# Binder design against a CHAT domain-containing protein

The target is a CHAT domain-containing protein from unclassified Bdellovibrionales.

Target sequence: MRIALGLLVALCSFSAFGGERVCILSIFANDSKESAKVEKAFRKYPEIEVFQAPRFEEIRACFNGEYDEVLWVSHGTVTGVTTPYFTPVFVDGDTGKKSLLYPRFFEAIARGLPERPITLRVASCGADDDRLQNTMTPLFEAIRSRGGTVEFAPRLRLASWLSGKSMTNLSRSWLQRSAKGH

Starting minibinder: MKFASELDRKVFEKMIKIPEGKEAFEELKDAMGAGKEEDSEKSLMIPEEKVQKYNKILRKVLKNL

In silico complex, binder last:
């Protein structure tokens, strides 16, 4: 009976159910405008779970849990002196203290990935710059090796990314994409 | 130790020969959780201020290479 119901829906949106559980990692201080914009954009969607200022274990749980899609939302910076690379910035939600996330962090996340495809979307300034090395690469490779995908917010979205309108449009795009994903 | 390039290796080797450079490297190593349990927030998240301190000295060495 569940299979028959799922089959009827699947002609139009079955792949959407396969991507229906979404984790949002909102890596900003709890009282920041960015945190508020992410919450406002996504909180009304029951299939989306927003992790405000997640600690490491919550980040790991987002990747090794039941979610089919993950949106990584953080600031980014360029690190390295002779070889520059994009580096996501972790923020302690209560103190605002900044830490940098290096390949070892993403190797640790990758070790917990399920043996199935997931989609990762990175909404961090500069993450899509192909002139830079990227500290997230071990995670990207692990996702792709399992048949998953990695997508980036366009460069031109930086000012739009912070507007709240962009976050609302992103959330609508995710929810509607499955109807067109064939 | 792995380096992204021969230039990175040369700069690092010069840096650790000066006292302030060696000190900054050791502080960064401690912040990176050397000898501690892997896969913990403390061992995997590097305070930005420690990285900036290290990189500032590294830039000075690079300019004088």
């Amino acid at each position: 009976m569940r299979i028959a119901l799922g089959l009827l829906v699947a002609l139009c949106s079955f792949s959407a159910f396969g991507g229906e559980r979404v984790c949002i990692l909102s890596i900003f201080a709890n009282d920041s405008k960015e945190s508020a914009k992410v919450e406002k954009a996504f909180r009304k969607y029951p299939e989306i779970e927003v992790f405000q200022a997640p600690r490491f274990e919550e980040i790991r749980a987002c990747f090794n849990g039941e979610y089919d899609e993950v949106l990584w939302v953080s600031h980014g910076t360029v690190t390295g002196v002779t070889t520059p690379y994009f580096t996501p910035v972790f923020v302690d939600g209560d103190t605002g203290k900044k830490s940098l996330l290096y390949p070892r962090f993403f190797e640790a996340i990758a070790r917990g990935l399920p043996e199935r495809p997931i989609t990762l979307r990175v909404a961090s300034c500069g993450a899509d710059d192909d002139r830079l090395q990227n500290t997230m690469t071990p995670l990207f490779e692990a996702i792709r090796s399992r048949g998953g995908t990695v997508e980036f917010a366009p460069r031109l979205r930086l000012a739009s990314w912070l507007s709240g309108k962009s976050m609302t449009n992103l959330s609508r795009s995710w929810l509607q994409r499955s109807a067109k994903g064939h | 130790m792995k380096f992204a390039s021969e230039l990175d290796r040369k700069v690092f080797e010069k840096m650790i020969k000066i006292p302030e450079g060696k000190e900054a490297f050791e502080e960064l190593k401690d912040a990176m959780g050397a000898g501690k349990e892997e896969d913990s927030e403390k061992s995997l998240m590097i305070p930005e201020e420690k990285v900036q301190k290290y990189n500032k000295i590294l830039r000075k060495v690079l300019k004088n290479l």

Every structure and outcome here is a prediction, and none rests on a binding measurement.

## The binder's second helix and long loop

What do L44Y, I46Y and R59G do to the starting design, our first reference? Binder L44 rests against target F56, R104 and F105, I46 meets Y102 and pairs backbones with L100, and R59 touches V81. The mutant ranks lower. The tyrosines keep the old contacts, and Y44 adds a backbone bond to target Y102, but G59 nearly leaves V81 and binder D39 loses its salt bridge to target R111. These losses may outweigh the gain.

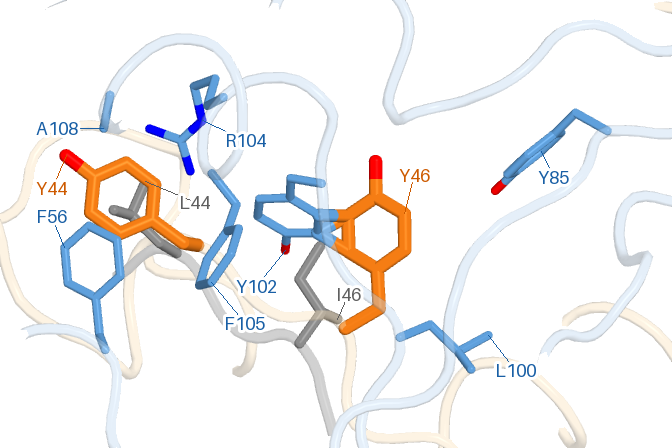
L44Y and I46Y near target F56, Y102 and F105, with old side chains gray, new ones orange and target residues blue. In every panel, a dashed line is a polar contact in that particular model; the description keeps to bonds found in a majority of the models.

Can L28I and D30N matter, when neither original residue steadily touches the target? They are predicted to improve binding and are carried forward. I28 remains free, while N30 hydrogen-bonds to target R104 and neighboring binder A31 pairs with that arginine's backbone. The second helix probably sits better, though neither mutation is tested alone.

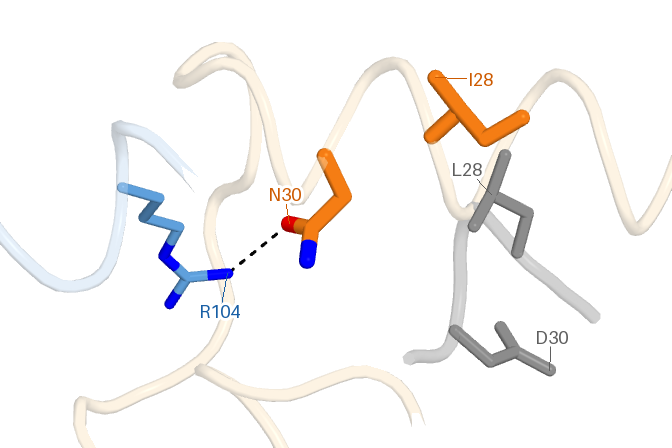
D30N and L28I near target R104, with the old binder laid onto the new pose.

What about D39N with E48A? Binder D39 forms salt bridges with target R104 and R111, and E48 pairs backbones with K98. The calculation disfavors this mutant. A48 keeps the backbone bond, but N39 has no steady contact. Neutral asparagine cannot form a salt bridge, which makes it the likelier cause.

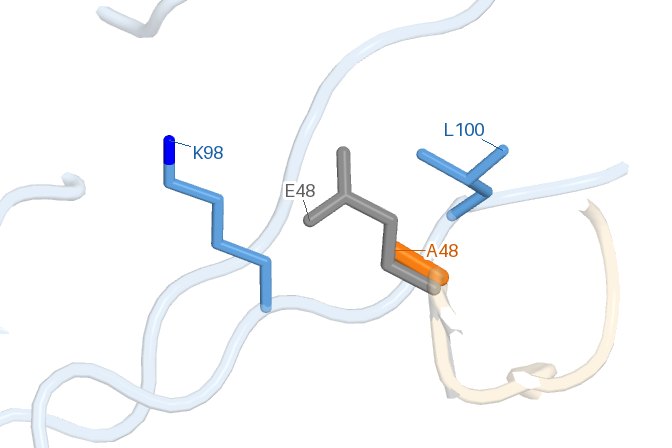
E48A beside target K98 and L100.

How does the binder take K36Q, L44W and P47D? Its L44 lies against target F56, R104, F105 and A108, while K36 grazes R104 and P47 grazes K98 and S99. The mutant ranks far lower. W44 keeps its neighbors and D47 gains a salt bridge to target K97, yet binder D39 and E41 lose theirs to R104 and R55. The bulky ring may displace the loop.

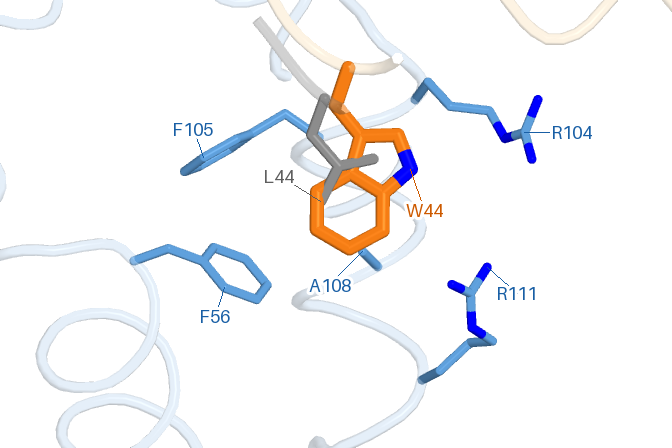
L44W among target F56, R104, F105 and A108.

What follows from E38D, L44N and E49P? Besides L44's hydrophobic patch, the old contacts are faint: binder E38 with target R104, and E49 with K97 and K98. Predicted binding is greatly impaired. N44 retains only target F105, and several bonds to R104 disappear. A small polar amide probably covers this patch poorly, although the proline could also contribute.

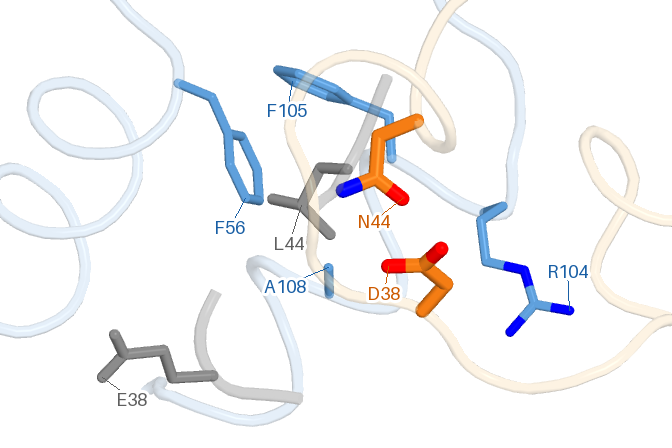
L44N and E38D near target F56, R104 and F105.

Where do A31P, E37G and M45E lead? Binder A31 touches target Y102 and, like E37, hydrogen-bonds through its backbone to R104, while M45 nestles among F90, S99, L101 and F105. This mutant is heavily disfavored, and no reliable complex emerges. Glutamate would put a charge in a greasy pocket, and proline lacks a backbone NH and can distort a helix. Either might be responsible.

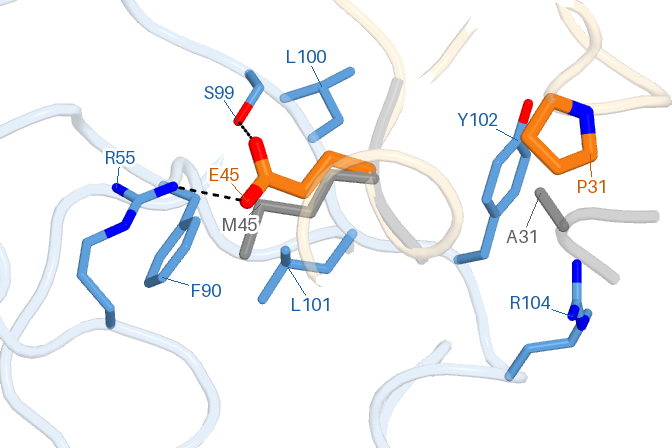
M45E and A31P with target F90, L101, Y102 and R104.

What happens with M32S, M45F and E49Q? Binder M32 contacts target Y85 and P103, M45 occupies its pocket, and E49 brushes K97 and K98. The mutant ranks much lower, with its placement uncertain. Phenylalanine is hydrophobic but rigid, so the pocket may need methionine's flexibility; shrinking M32 could matter as much.

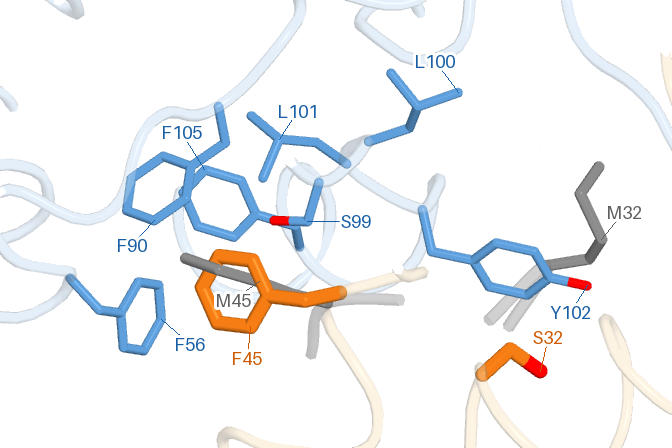
M45F and M32S with target F90, L101, Y102 and F105.

## The target's G80 loop and its arginines

What comes of M15S, A34G and N55D, at binder positions with no steady contact in the reference? The calculation favors them, and this mutant becomes the reference. G34 makes a backbone hydrogen bond to target E107, and D55 lightly meets T79, G80 and V81. Binder E37 gains a salt bridge to target R104 and R59 bonds to G80's backbone, although N30 loses its hydrogen bond. Glycine may let the loop turn closer, but the credit cannot be divided.

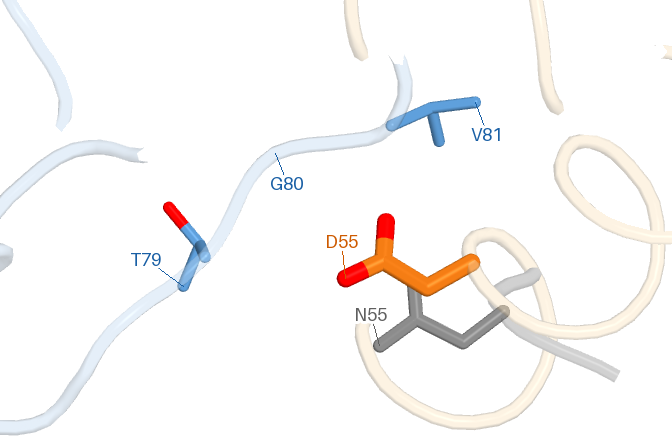
N55D beside target T79, G80 and V81.

How do I28A, K36W and D39L compare? Binder I28 skims target Y102, K36 has no steady partner, and D39 forms salt bridges with target R60 and R111. They are predicted to impair binding severely. W36 reaches target R104, but L39 hardly meets R111, and binder E37 loses its salt bridge. As with D39N, removing the acid near these arginines is a plausible cause.

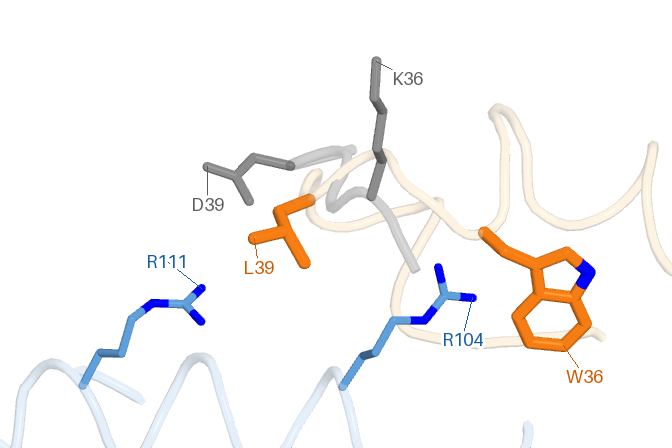
D39L and K36W near target R104 and R111, with the old binder laid onto the new pose.

## The binder's third helix and the loop before it

What is the effect of A31Y, E48Y and V51Q? Binder A31 meets target Y102 and R104, E48 meets K98 and L100, and V51 sits against L100 and Y102. The mutant ranks lower. Both tyrosines preserve the backbone bonds, and Q51 hydrogen-bonds to target Y102, but the recently gained bonds to E107 and G80 vanish. Larger side chains may nudge the binder out of position.

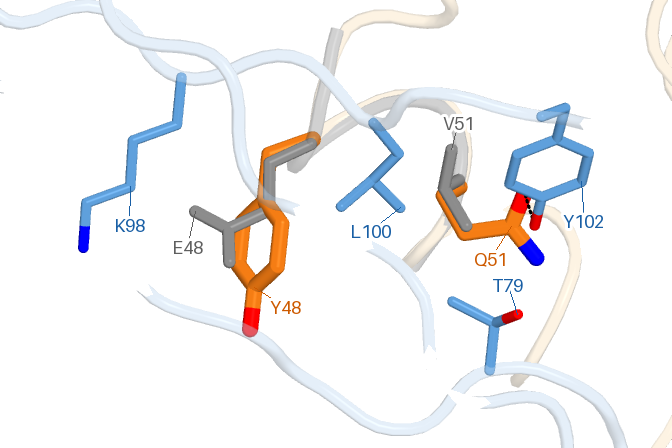
E48Y and V51Q near target K98, L100 and Y102.

Do E26I, E38P and Q52P make a difference? Of the old binder residues, only E38 even grazes the target, at R104. The mutant ranks higher and takes over as the reference. The new residues add no contacts, though binder D55 now bonds to target G80's backbone and D39 touches F56. Proline may stiffen the loop usefully, but the contacts leave the gain largely unexplained.

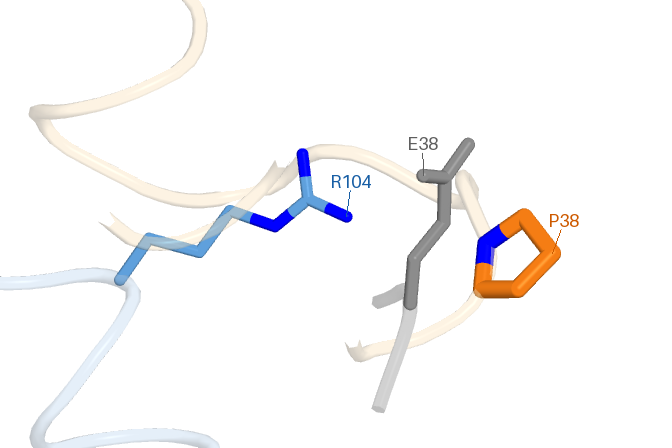
E38P near target R104.

How does a mutant with E41R, L44K and R59I fare? Binder E41 forms a salt bridge with target R55, L44 covers the F56 and F105 patch, and R59 engages G80 and V81. It is strongly disfavored, and the calculation cannot place it reliably. New positive charges near the target's arginines would probably be repelled, and isoleucine has no side-chain hydrogen bond to offer G80.

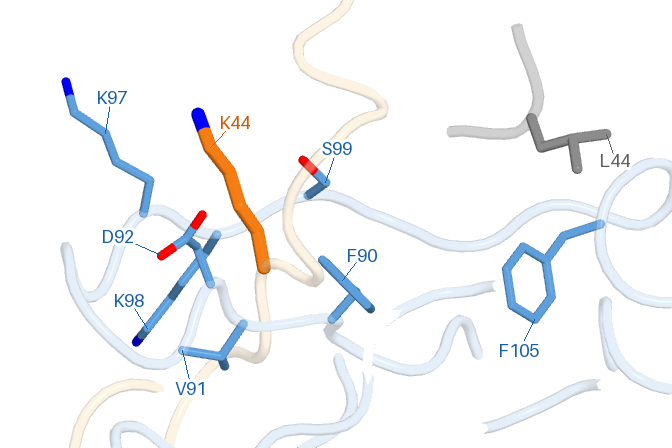
L44K with target F90, K98 and F105, the mutant laid onto the earlier design's pose.

What do N30H, D55N and L58V bring? Binder N30 again hydrogen-bonds to target R104, D55 bonds to G80's backbone, and L58 leans on V81. The ranking falls steeply, with no dependable binding arrangement. Earlier references tolerate N55, so that reversal alone is an unconvincing explanation; histidine's different shape or valine's shorter reach may contribute.

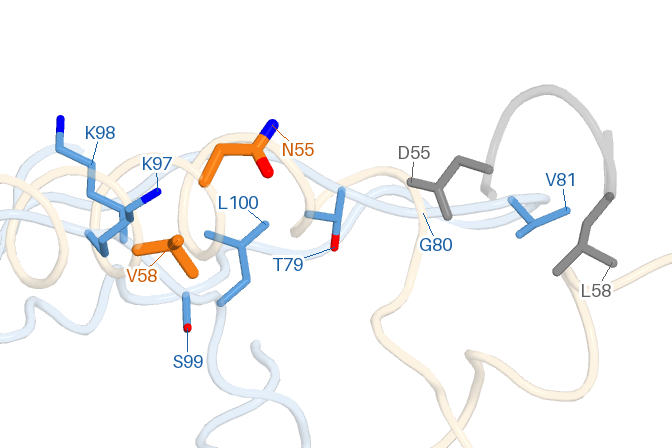
D55N and L58V near target T79, G80 and V81, the mutant laid onto the earlier design's pose.

What if E48K accompanies V51Q? Binder E48 lies along target K98 and L100, and V51 touches T79, L100 and Y102. The pair is predicted to impair binding greatly. Local contacts largely persist, but the third helix loses its bonds to target G80 and its L58 contact with V81. Both V51Q mutants lose hold of G80, suggesting that glutamine shifts this helix. Lysine beside target K98 may add repulsion.

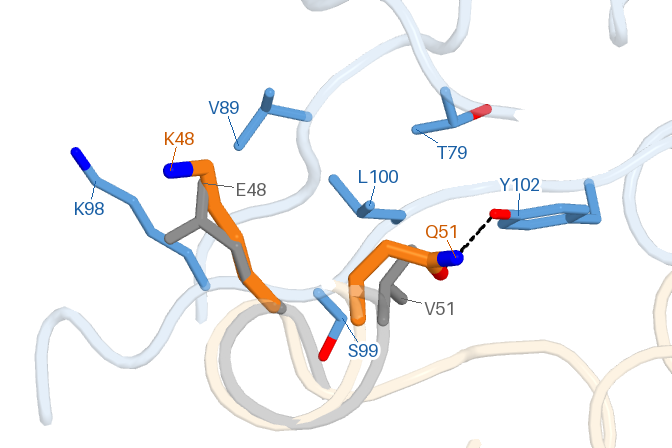
E48K and V51Q near target T79, K98, L100 and Y102.

How are I28K, S43D and L62F received? Binder I28 and S43 only brush target Y102 and R104, respectively, while L62 rests on V81. The mutant ranks far lower and yields no trustworthy complex. These modest contacts do not explain so large a change; a disturbed binder fold is one possibility.

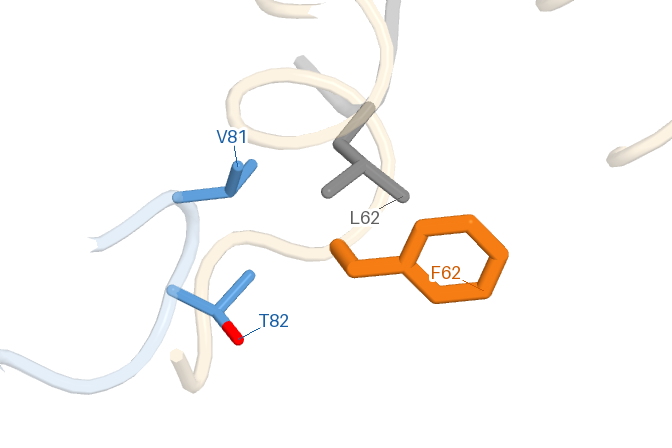
L62F near target V81 and T82, the mutant laid onto the earlier design's pose.

## What the target asks of a binder

The best design carries M15S, E26I, L28I, D30N, A34G, E38P, Q52P and N55D. It ranks far higher than the start, with a confidently predicted interface.

Final sequence: MKFASELDRKVFEKSIKIPEGKEAFIEIKNAMGGGKEPDSEKSLMIPEEKVPKYDKILRKVLKNL

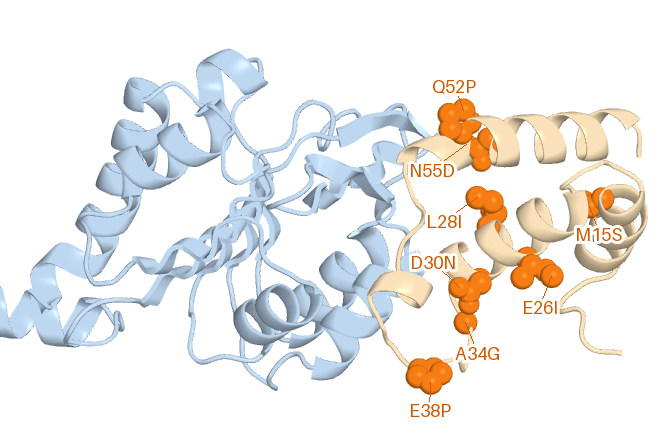
The final complex, with the target pale blue, the binder pale orange and side chains that differ from the start as orange spheres.

The predictions favor a hydrophobic center: binder L44 against target F56 and F105, and flexible M45 among F90, L101 and F105. Binder I46 and E48 pair backbones with target L100 and K98. Around this center, acids at binder positions 37, 39 and 41 meet target R104, R111 and R55.

On one flank, binder N30, A31, M32 and G34 fit the target's Y102 to E107 stretch. On the other, compact V51 rests on target L100, polar D55 and R59 bond to G80's backbone, and L58 and L62 cover V81.

The calculation disfavors mutants that neutralize D39, replace L44 or M45 with aromatic or polar residues, or put glutamine at 51. Since mutations always come in groups, these preferences are inferences. All the favored mutants alter positions with little or no prior contact and leave the hydrophobic center in place.